# Fitting a nanobody to an enterococcal MazF protein

How do you cover an oily patch without stranding the polar groups around it? On this target, a protein from an Enterococcus MazF family toxin-antitoxin system, hydrophobic side chains from helix and strands lie beside amides and charges that need either water or a partner.

Target sequence: MIRQNDVLILYIPFNDAAGRGKMRPALFVQRTHSGVKVFRITSKYATKSAKIQKRYYKIKDWKEAGLNKPSWIDIGESASFDLENFSPKKIGTLSTNDINSLAEFIEKYTG

Starting nanobody: QLQLVESGGGLVQAGGSLRLSCTASGRTATMGWFRQGPGKEREFVASIFAPLGNTYYADSVKGRFTISRDNAKNTLYLQMNSLKSEDTAVYYCAKAKRAELFNLDLSVDDIDVWGKGTRVTVSS

The two are predicted to dock like this:
């Protein structure tokens, strides 16, 4: 069962016609009527604009969270996935340290 | 210390409307409204995750009450329409614990800061 602060992995097809896709990590935020709402997780921070970087929370304990490299949570936008078309899989849970730090980060975020 | 100050309570006739406000002294993310009727335990009414605007409602108020937040003013609102006598209660503004930040289905034990409450009386 997916719960608050769980880190998920989603298979997201590429927009090309080759039938390829990519596994993308996300943080579970909330159950919706037909699916889940998430914050996206990415390892690509340095190439983002300063405006975008302001909304990226750096995960401190990324190994404990089930991630294989340093990663950030984008709290500036959510994404929704319909469970009929996407099958999210739990890969970990945020550490207590990250739960508290993320909450503080979100409280201070001004967009 | 974070402080929550409610206002907007009063006497209103059944079928009427009332809007409650709650001003927070600092930044918050997950907040809600609870209420306590005469001789009852404090119960959940509605919650909001302010950064995204996600909301959740108790079944007893769905379709009649609307929670909203003005992030710039640090002010939480509860618009109450089609009021009934069973809505008579002291209404409390609440801030969720950081560990429950994404949990919108809140219970009393999930709250770390309470307001003083504002009384709403619905007369027939």
């Amino acid at each position: 069962m997916i719960r608050q602060n769980d880190v998920l992995i989603l298979y997201i097809p590429f927009n090309d016609a080759a039938g390829r896709g990519k596994m993308r990590p996300a943080l579970f935020v909330q159950r919706t009527h037909s699916g889940v709402k998430v914050f996206r997780i990415t390892s690509k921070y340095a190439t983002k604009s300063a405006k975008i970087q302001k909304r990226y929370y750096k995960i401190k304990d990324w190994k404990e969270a089930g991630l294989n490299k340093p990663s950030w949570i984008d709290i500036g936008e959510s994404a929704s996935f319909d469970l009929e078309n996407f099958s999210p899989k739990k890969i970990g849970t945020l550490s207590t340290n990250d739960i508290n730090s993320l909450a503080e980060f979100i409280e201070k975020y001004t967009g | 210390q974070l402080q929550l100050v409610e206002s907007g309570g009063g006497l209103v006739q059944a079928g009427g409307s009332l809007r409650l406000s709650c001003t927070a002294s600092g930044r918050t993310a997950t907040m809600g409204w609870f209420r306590q009727g005469p001789g009852k335990e404090r119960e959940f009414v509605a919650s909001i995750f302010a950064p995204l605007g996600n909301t959740y409602y108790a079944d007893s108020v769905k379709g009649r009450f609307t929670i909203s937040r003005d992030n710039a003013k640090n002010t939480l609102y509860l618009q109450m329409n089609s009021l009934k006598s069973e809505d008579t209660a002291v209404y409390y503004c609440a801030k969720a614990k950081r560990a429950e930040l994404f949990n919108l289905d809140l219970s009393v034990d999930d709250i770390d800061v309470w307001g003083k409450g504002t009384r709403v009386t619905v007369s027939s």

Numbering runs sequentially along each chain, without an antibody scheme. Each step makes script-chosen replacements in the best binder so far, the incumbent. All structures and outcomes here are computed predictions, untested by experiment.

## Step 1

With proline 51 to methionine and leucine 101 to methionine, affinity will probably increase. Pro51 rested against target Ile106, while the longer Met51 also reaches target Ile75 and Tyr109. Met101 keeps target Ala103 and Ile106 and adds Leu102. Broader hydrophobic coverage plausibly explains the gain, and both replacements stay.

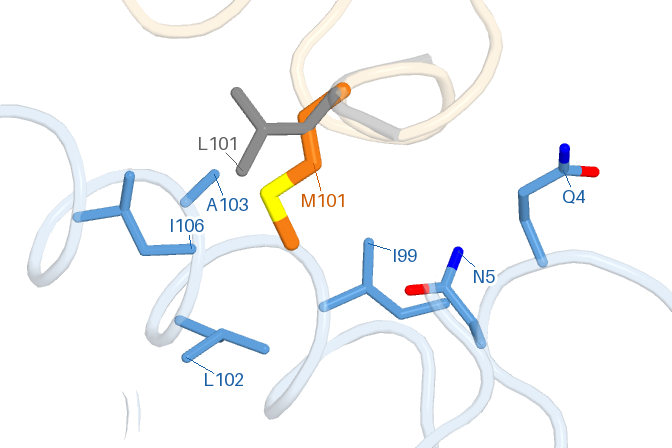
Leucine 101 (gray) to methionine (orange), with target residues including Leu102, Ala103 and Ile106 in blue. Each close-up shows one of several predicted models, with close polar atoms joined by dashes; the text follows the consensus of the predictions, so the two can differ.

## Step 2

The complex bearing methionine 51 to tryptophan, phenylalanine 102 to histidine and asparagine 103 to glycine is likely far looser than the incumbent's. No reliable structure emerges. Binder Phe102 sat among target Leu27, Val29, Phe39, Leu102 and Ile106, surroundings that may disfavor polar histidine, though any of the replacements could be responsible.

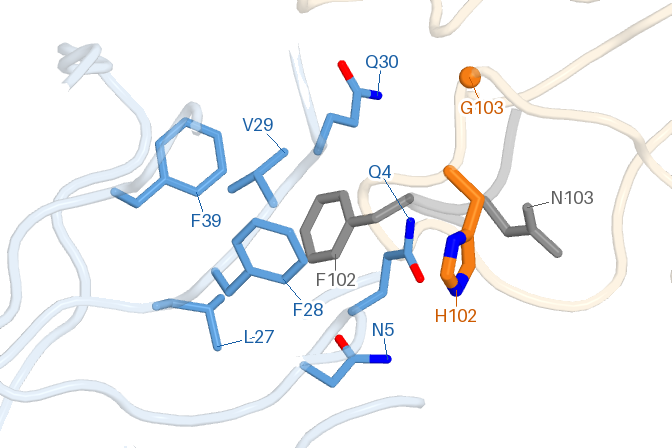
Phenylalanine 102 to histidine and asparagine 103 to glycine, overlaid on the incumbent's pose near target Gln4, Val29 and Phe39.

## Step 3

Changing methionine 51 to valine and lysine 95 to asparagine is predicted to reduce affinity sharply, and the binder cannot be placed with confidence. Valine may be too short to reach target Ile75 and Tyr109, while asparagine removes a positive charge near target Glu107.

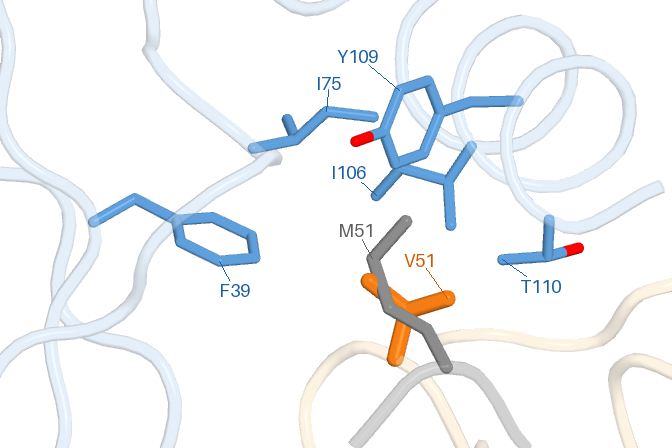
Methionine 51 to valine, beside target Ile75, Ile106 and Tyr109.

## Step 4

Next come arginine 98 to threonine and phenylalanine 102 to leucine. Predicted binding is greatly diminished, with no dependable geometry. Threonine cannot reproduce arginine's salt bridge to target Glu107, and leucine offers less surface than the aromatic ring. Either loss could matter.

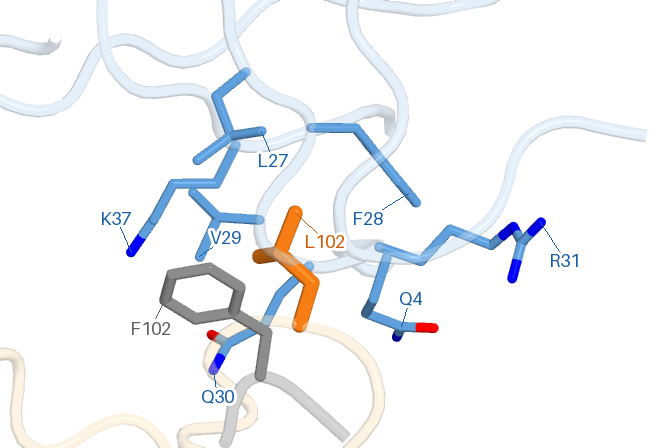
Phenylalanine 102 to leucine, overlaid on the incumbent's pose near target Leu27 and Val29.

## Step 5

Given methionine 51 to phenylalanine and asparagine 54 to glutamine, affinity is expected to rise. Phe51 keeps methionine's partners and adds target Phe39. Gln54 still leans on target Gln30 but loses asparagine's hydrogen bonds to it and to target Lys37. The ring's packing may outweigh that loss, and this pair is carried forward.

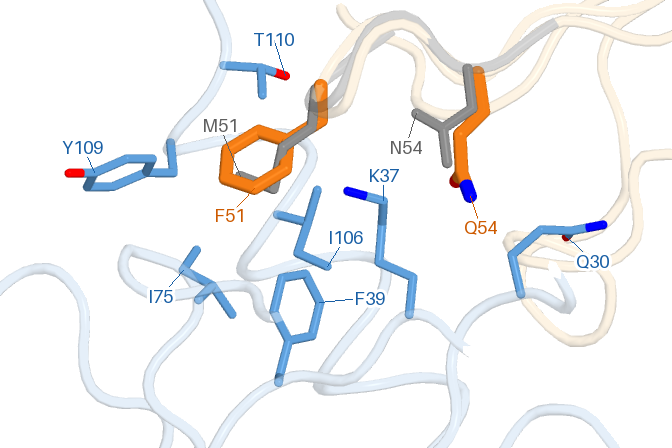
Methionine 51 to phenylalanine and asparagine 54 to glutamine, with target Gln30, Lys37, Phe39 and Tyr109.

## Step 6

A binder with arginine 27 to asparagine and leucine 52 to isoleucine likely forms a looser complex. Ile52 keeps the same target neighbors, Lys37, Phe39 and Ser78. Asn27 gives up packing against target Glu107, and its hydrogen bond moves from the target backbone at Lys108 to Glu107. Losing arginine's reach and charge may be the cost.

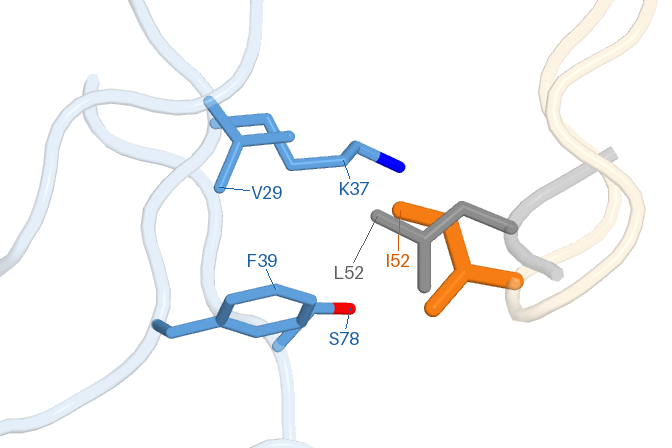
Leucine 52 to isoleucine, beside target Lys37, Phe39 and Ser78.

## Step 7

Together, glutamine 54 to asparagine and aspartate 105 to glycine greatly reduce modelled affinity, leaving the binding arrangement uncertain. Earlier incumbents accommodated Asn54, so suspicion falls on glycine. Binder Asp105 has no persistent target contact, but it may help shape its loop.

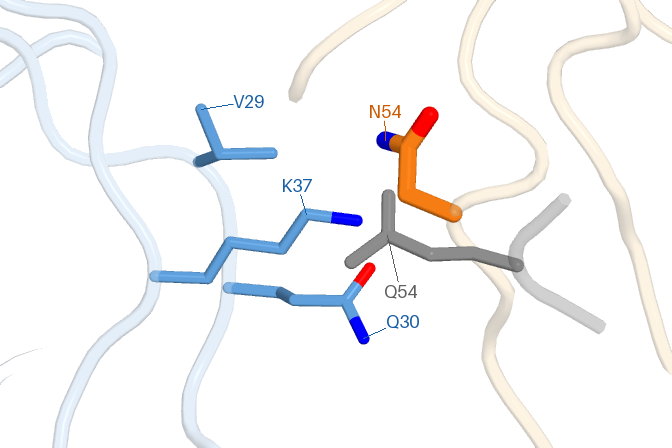
Glutamine 54 to asparagine, near target Gln30 and Lys37.

## Step 8

Here the replacements are phenylalanine 51 to proline, alanine 99 to serine and asparagine 103 to alanine. Computed binding is much weaker. Pro51 retains target Ile106 but lets go of Phe39, Ile75 and Tyr109. New hydrogen bonds to target Gln4, from binder Glu100 and the Ala103 backbone, apparently cannot compensate.

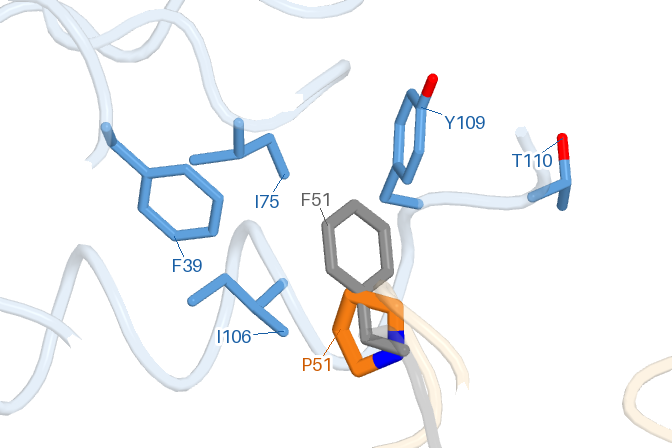
Phenylalanine 51 to proline, with target Phe39, Ile75, Ile106 and Tyr109.

## Step 9

After glutamine 54 to threonine and asparagine 103 to lysine, affinity will probably increase. Thr54 restores a hydrogen bond to target Gln30 and nestles against target Thr32 and Lys37, while binder Phe102 gains a backbone hydrogen bond to that same glutamine. Lys103, like its predecessor, only grazes target Gln4. The contacts point toward threonine without isolating its effect, and both replacements join the incumbent.

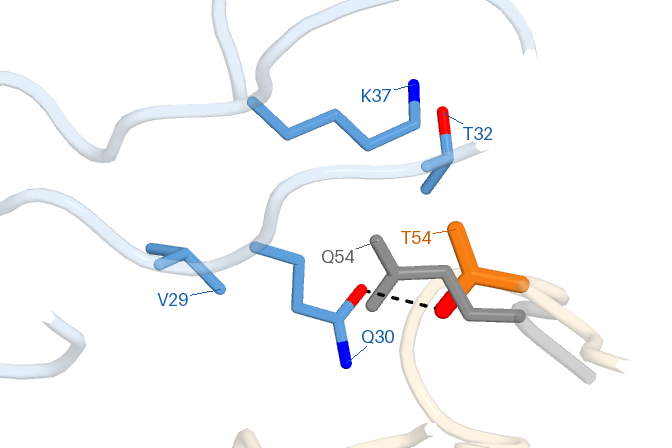
Glutamine 54 to threonine, among target Gln30, Thr32 and Lys37.

## Step 10

The complex carrying leucine 104 to aspartate and aspartate 105 to glycine is likely far looser, and yields no trustworthy structure. Leu104 had rested on target Gln30. Gly105 again accompanies a large loss, which suggests a loop made too flexible.

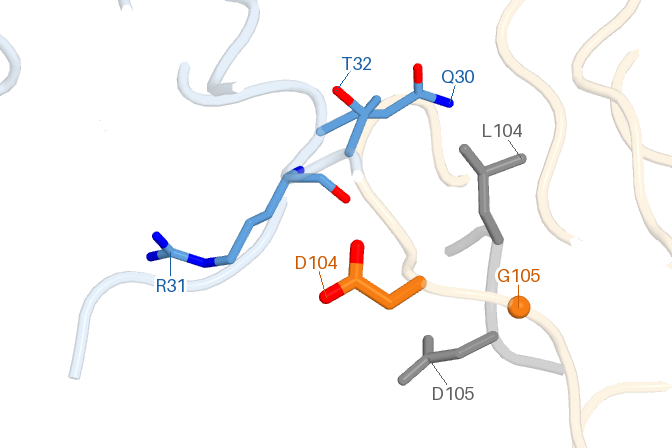
Leucine 104 to aspartate and aspartate 105 to glycine, overlaid on the incumbent's pose near target Gln30, Arg31 and Thr32.

## Step 11

Changing alanine 50 to leucine and alanine 99 to serine is predicted to be roughly neutral for affinity. Position 50 makes no lasting target contact either way, and position 99 still only brushes target residues such as Ile99 and Asn100. Both seem peripheral, and the incumbent stays.

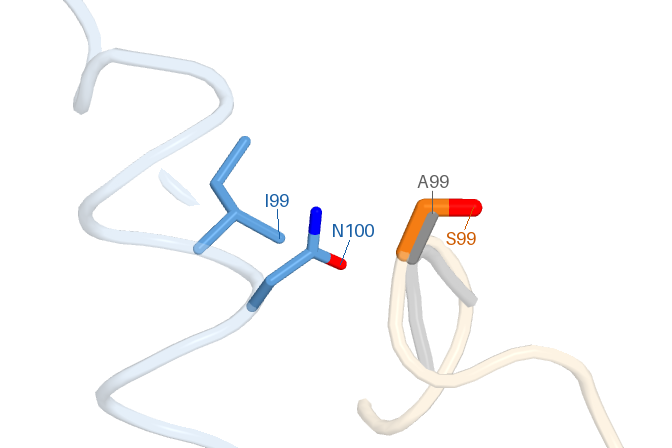
Alanine 99 to serine, near target Ile99 and Asn100.

## Step 12

Now consider threonine 54 to aspartate and phenylalanine 102 to isoleucine. Modelled binding drops steeply, with no convincing placement. Branched isoleucine may fit poorly where the flat ring lay, although the new charge near target Gln30 could also contribute.

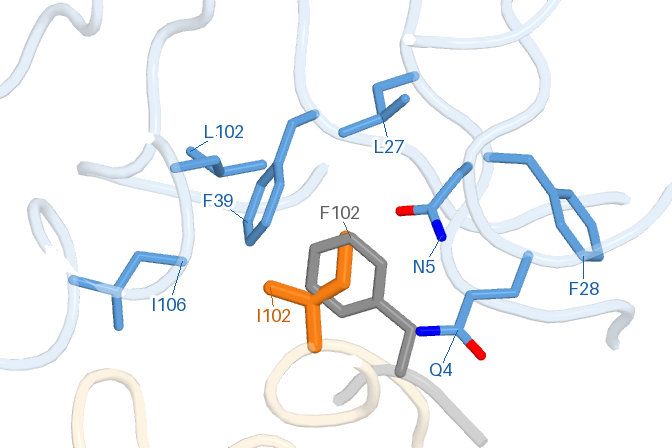
Phenylalanine 102 to isoleucine, among target Leu27, Phe39, Leu102 and Ile106.

## Step 13

With alanine 29 to tyrosine, phenylalanine 51 to isoleucine and threonine 54 to aspartate, affinity will probably fall a long way. Tyr29 gains packing along the target helix, and Asp54 trades the hydrogen bond to target Gln30 for a salt bridge with target Lys37. Ile51, however, holds only target Ile106. As in step 8, new contacts elsewhere seem a poor substitute for the ring.

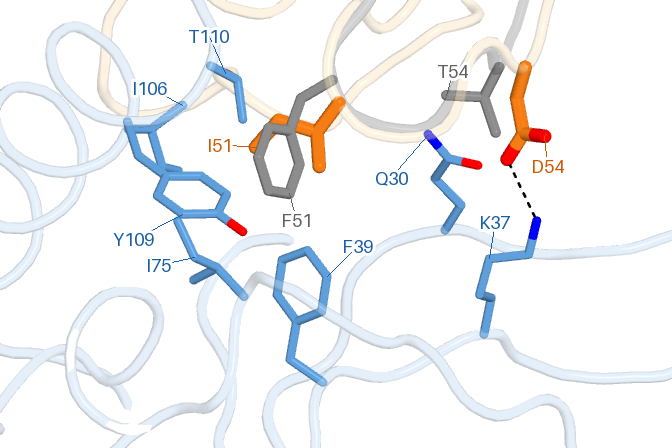
Phenylalanine 51 to isoleucine and threonine 54 to aspartate, with target Gln30, Lys37, Phe39 and Ile106.

## Step 14

The complex bearing alanine 99 to serine, glutamate 100 to serine and leucine 104 to aspartate is likely tighter, and all three are kept. Their own contacts explain little: none of the new residues engages the target firmly, and leucine's packing against target Gln30 disappears.

The benefit may be indirect, since binder Lys95 now forms a salt bridge with target Glu107 and binder Tyr56 hydrogen-bonds to the backbone of target Arg31. That Asp104 is tolerated here strengthens the case against Gly105 in step 10.

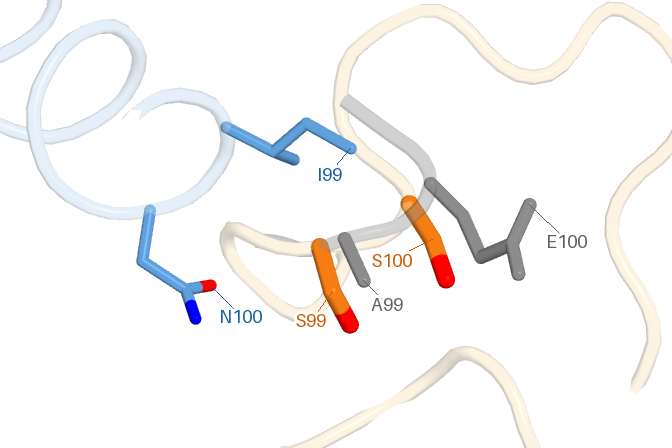
Alanine 99 to serine and glutamate 100 to serine, near target Ile99 and Asn100.

## Step 15

Switching leucine 52 to valine and tyrosine 56 to asparagine reduces predicted affinity. Val52 keeps target Phe39 but loses Ser78, and Asn56 lacks the hydrogen bond to the target's Arg31 backbone. Both side chains may simply be too short.

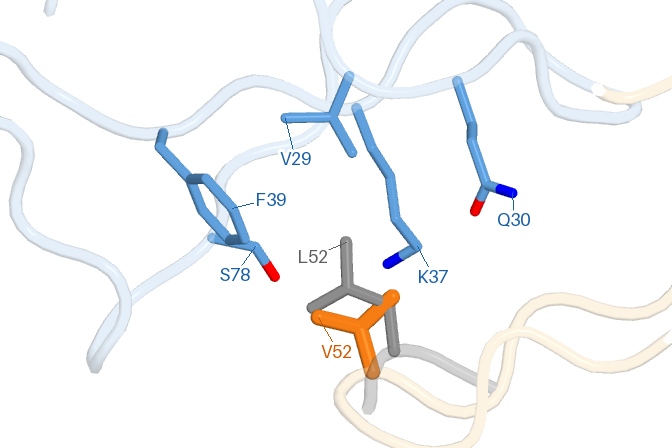
Leucine 52 to valine, beside target Phe39 and Ser78.

## Step 16

This step examines leucine 52 to threonine and arginine 98 to lysine. Binding is expected to weaken. Thr52 exchanges packing against target Phe39 and Ser78 for hydrogen bonds to target Gln30 and Lys37. Lys98 still lies along the helix but loses the salt bridges to target Glu104 and Glu107, suggesting that arginine's broad, forked tip matters as well as its charge.

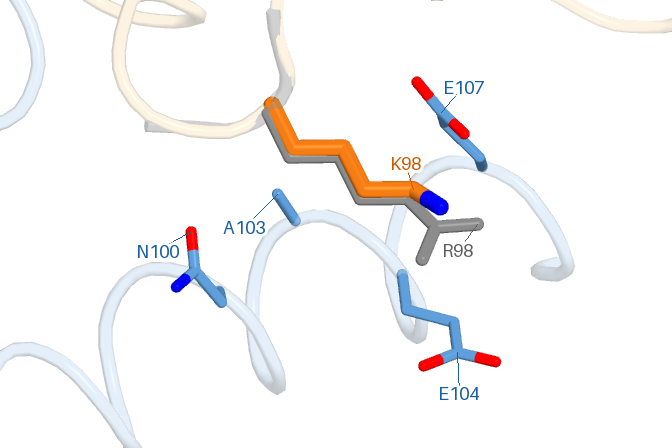
Arginine 98 to lysine, near target Ala103, Glu104 and Glu107.

## What this target wants

The best design is the one from step 14, with a confidently modelled interface and predicted binding far better than at the start. It carries Phe51, Thr54, Ser99, Ser100, Met101, Lys103 and Asp104.

Final sequence: QLQLVESGGGLVQAGGSLRLSCTASGRTATMGWFRQGPGKEREFVASIFAFLGTTYYADSVKGRFTISRDNAKNTLYLQMNSLKSEDTAVYYCAKAKRSSMFKDDLSVDDIDVWGKGTRVTVSS

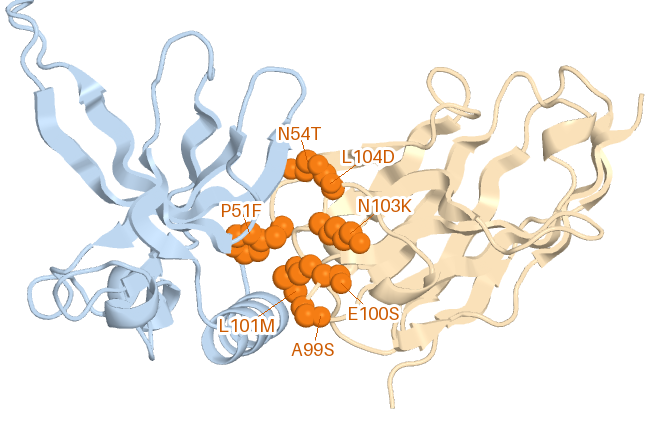
The final complex, with the target pale blue, the binder pale orange and side chains that differ from the start as orange spheres.

The predictions favor two aromatic anchors on the binder: Phe51 against target Phe39, Ile75, Ile106 and Tyr109, and Phe102 against target Val29, Leu102 and Ile106. Binder Phe49, Leu52 and Met101 extend this hydrophobic core.

Around it, they favor positive binder residues, Arg98 and Lys95, facing the target's helix glutamates. They also favor a small, neutral hydrogen-bonding residue, Thr54, beside target Gln30, and side chains long enough to reach the target backbone, Arg27 and Tyr56. Peripheral binder positions 99, 100, 103 and 104 accept polar residues.

The predictions argue against proline, valine or isoleucine at binder position 51, replacing Phe102, Arg98 or Leu52, aspartate at 54 and glycine at 105. Because every step changes several residues at once, these preferences remain inferences from recurring patterns.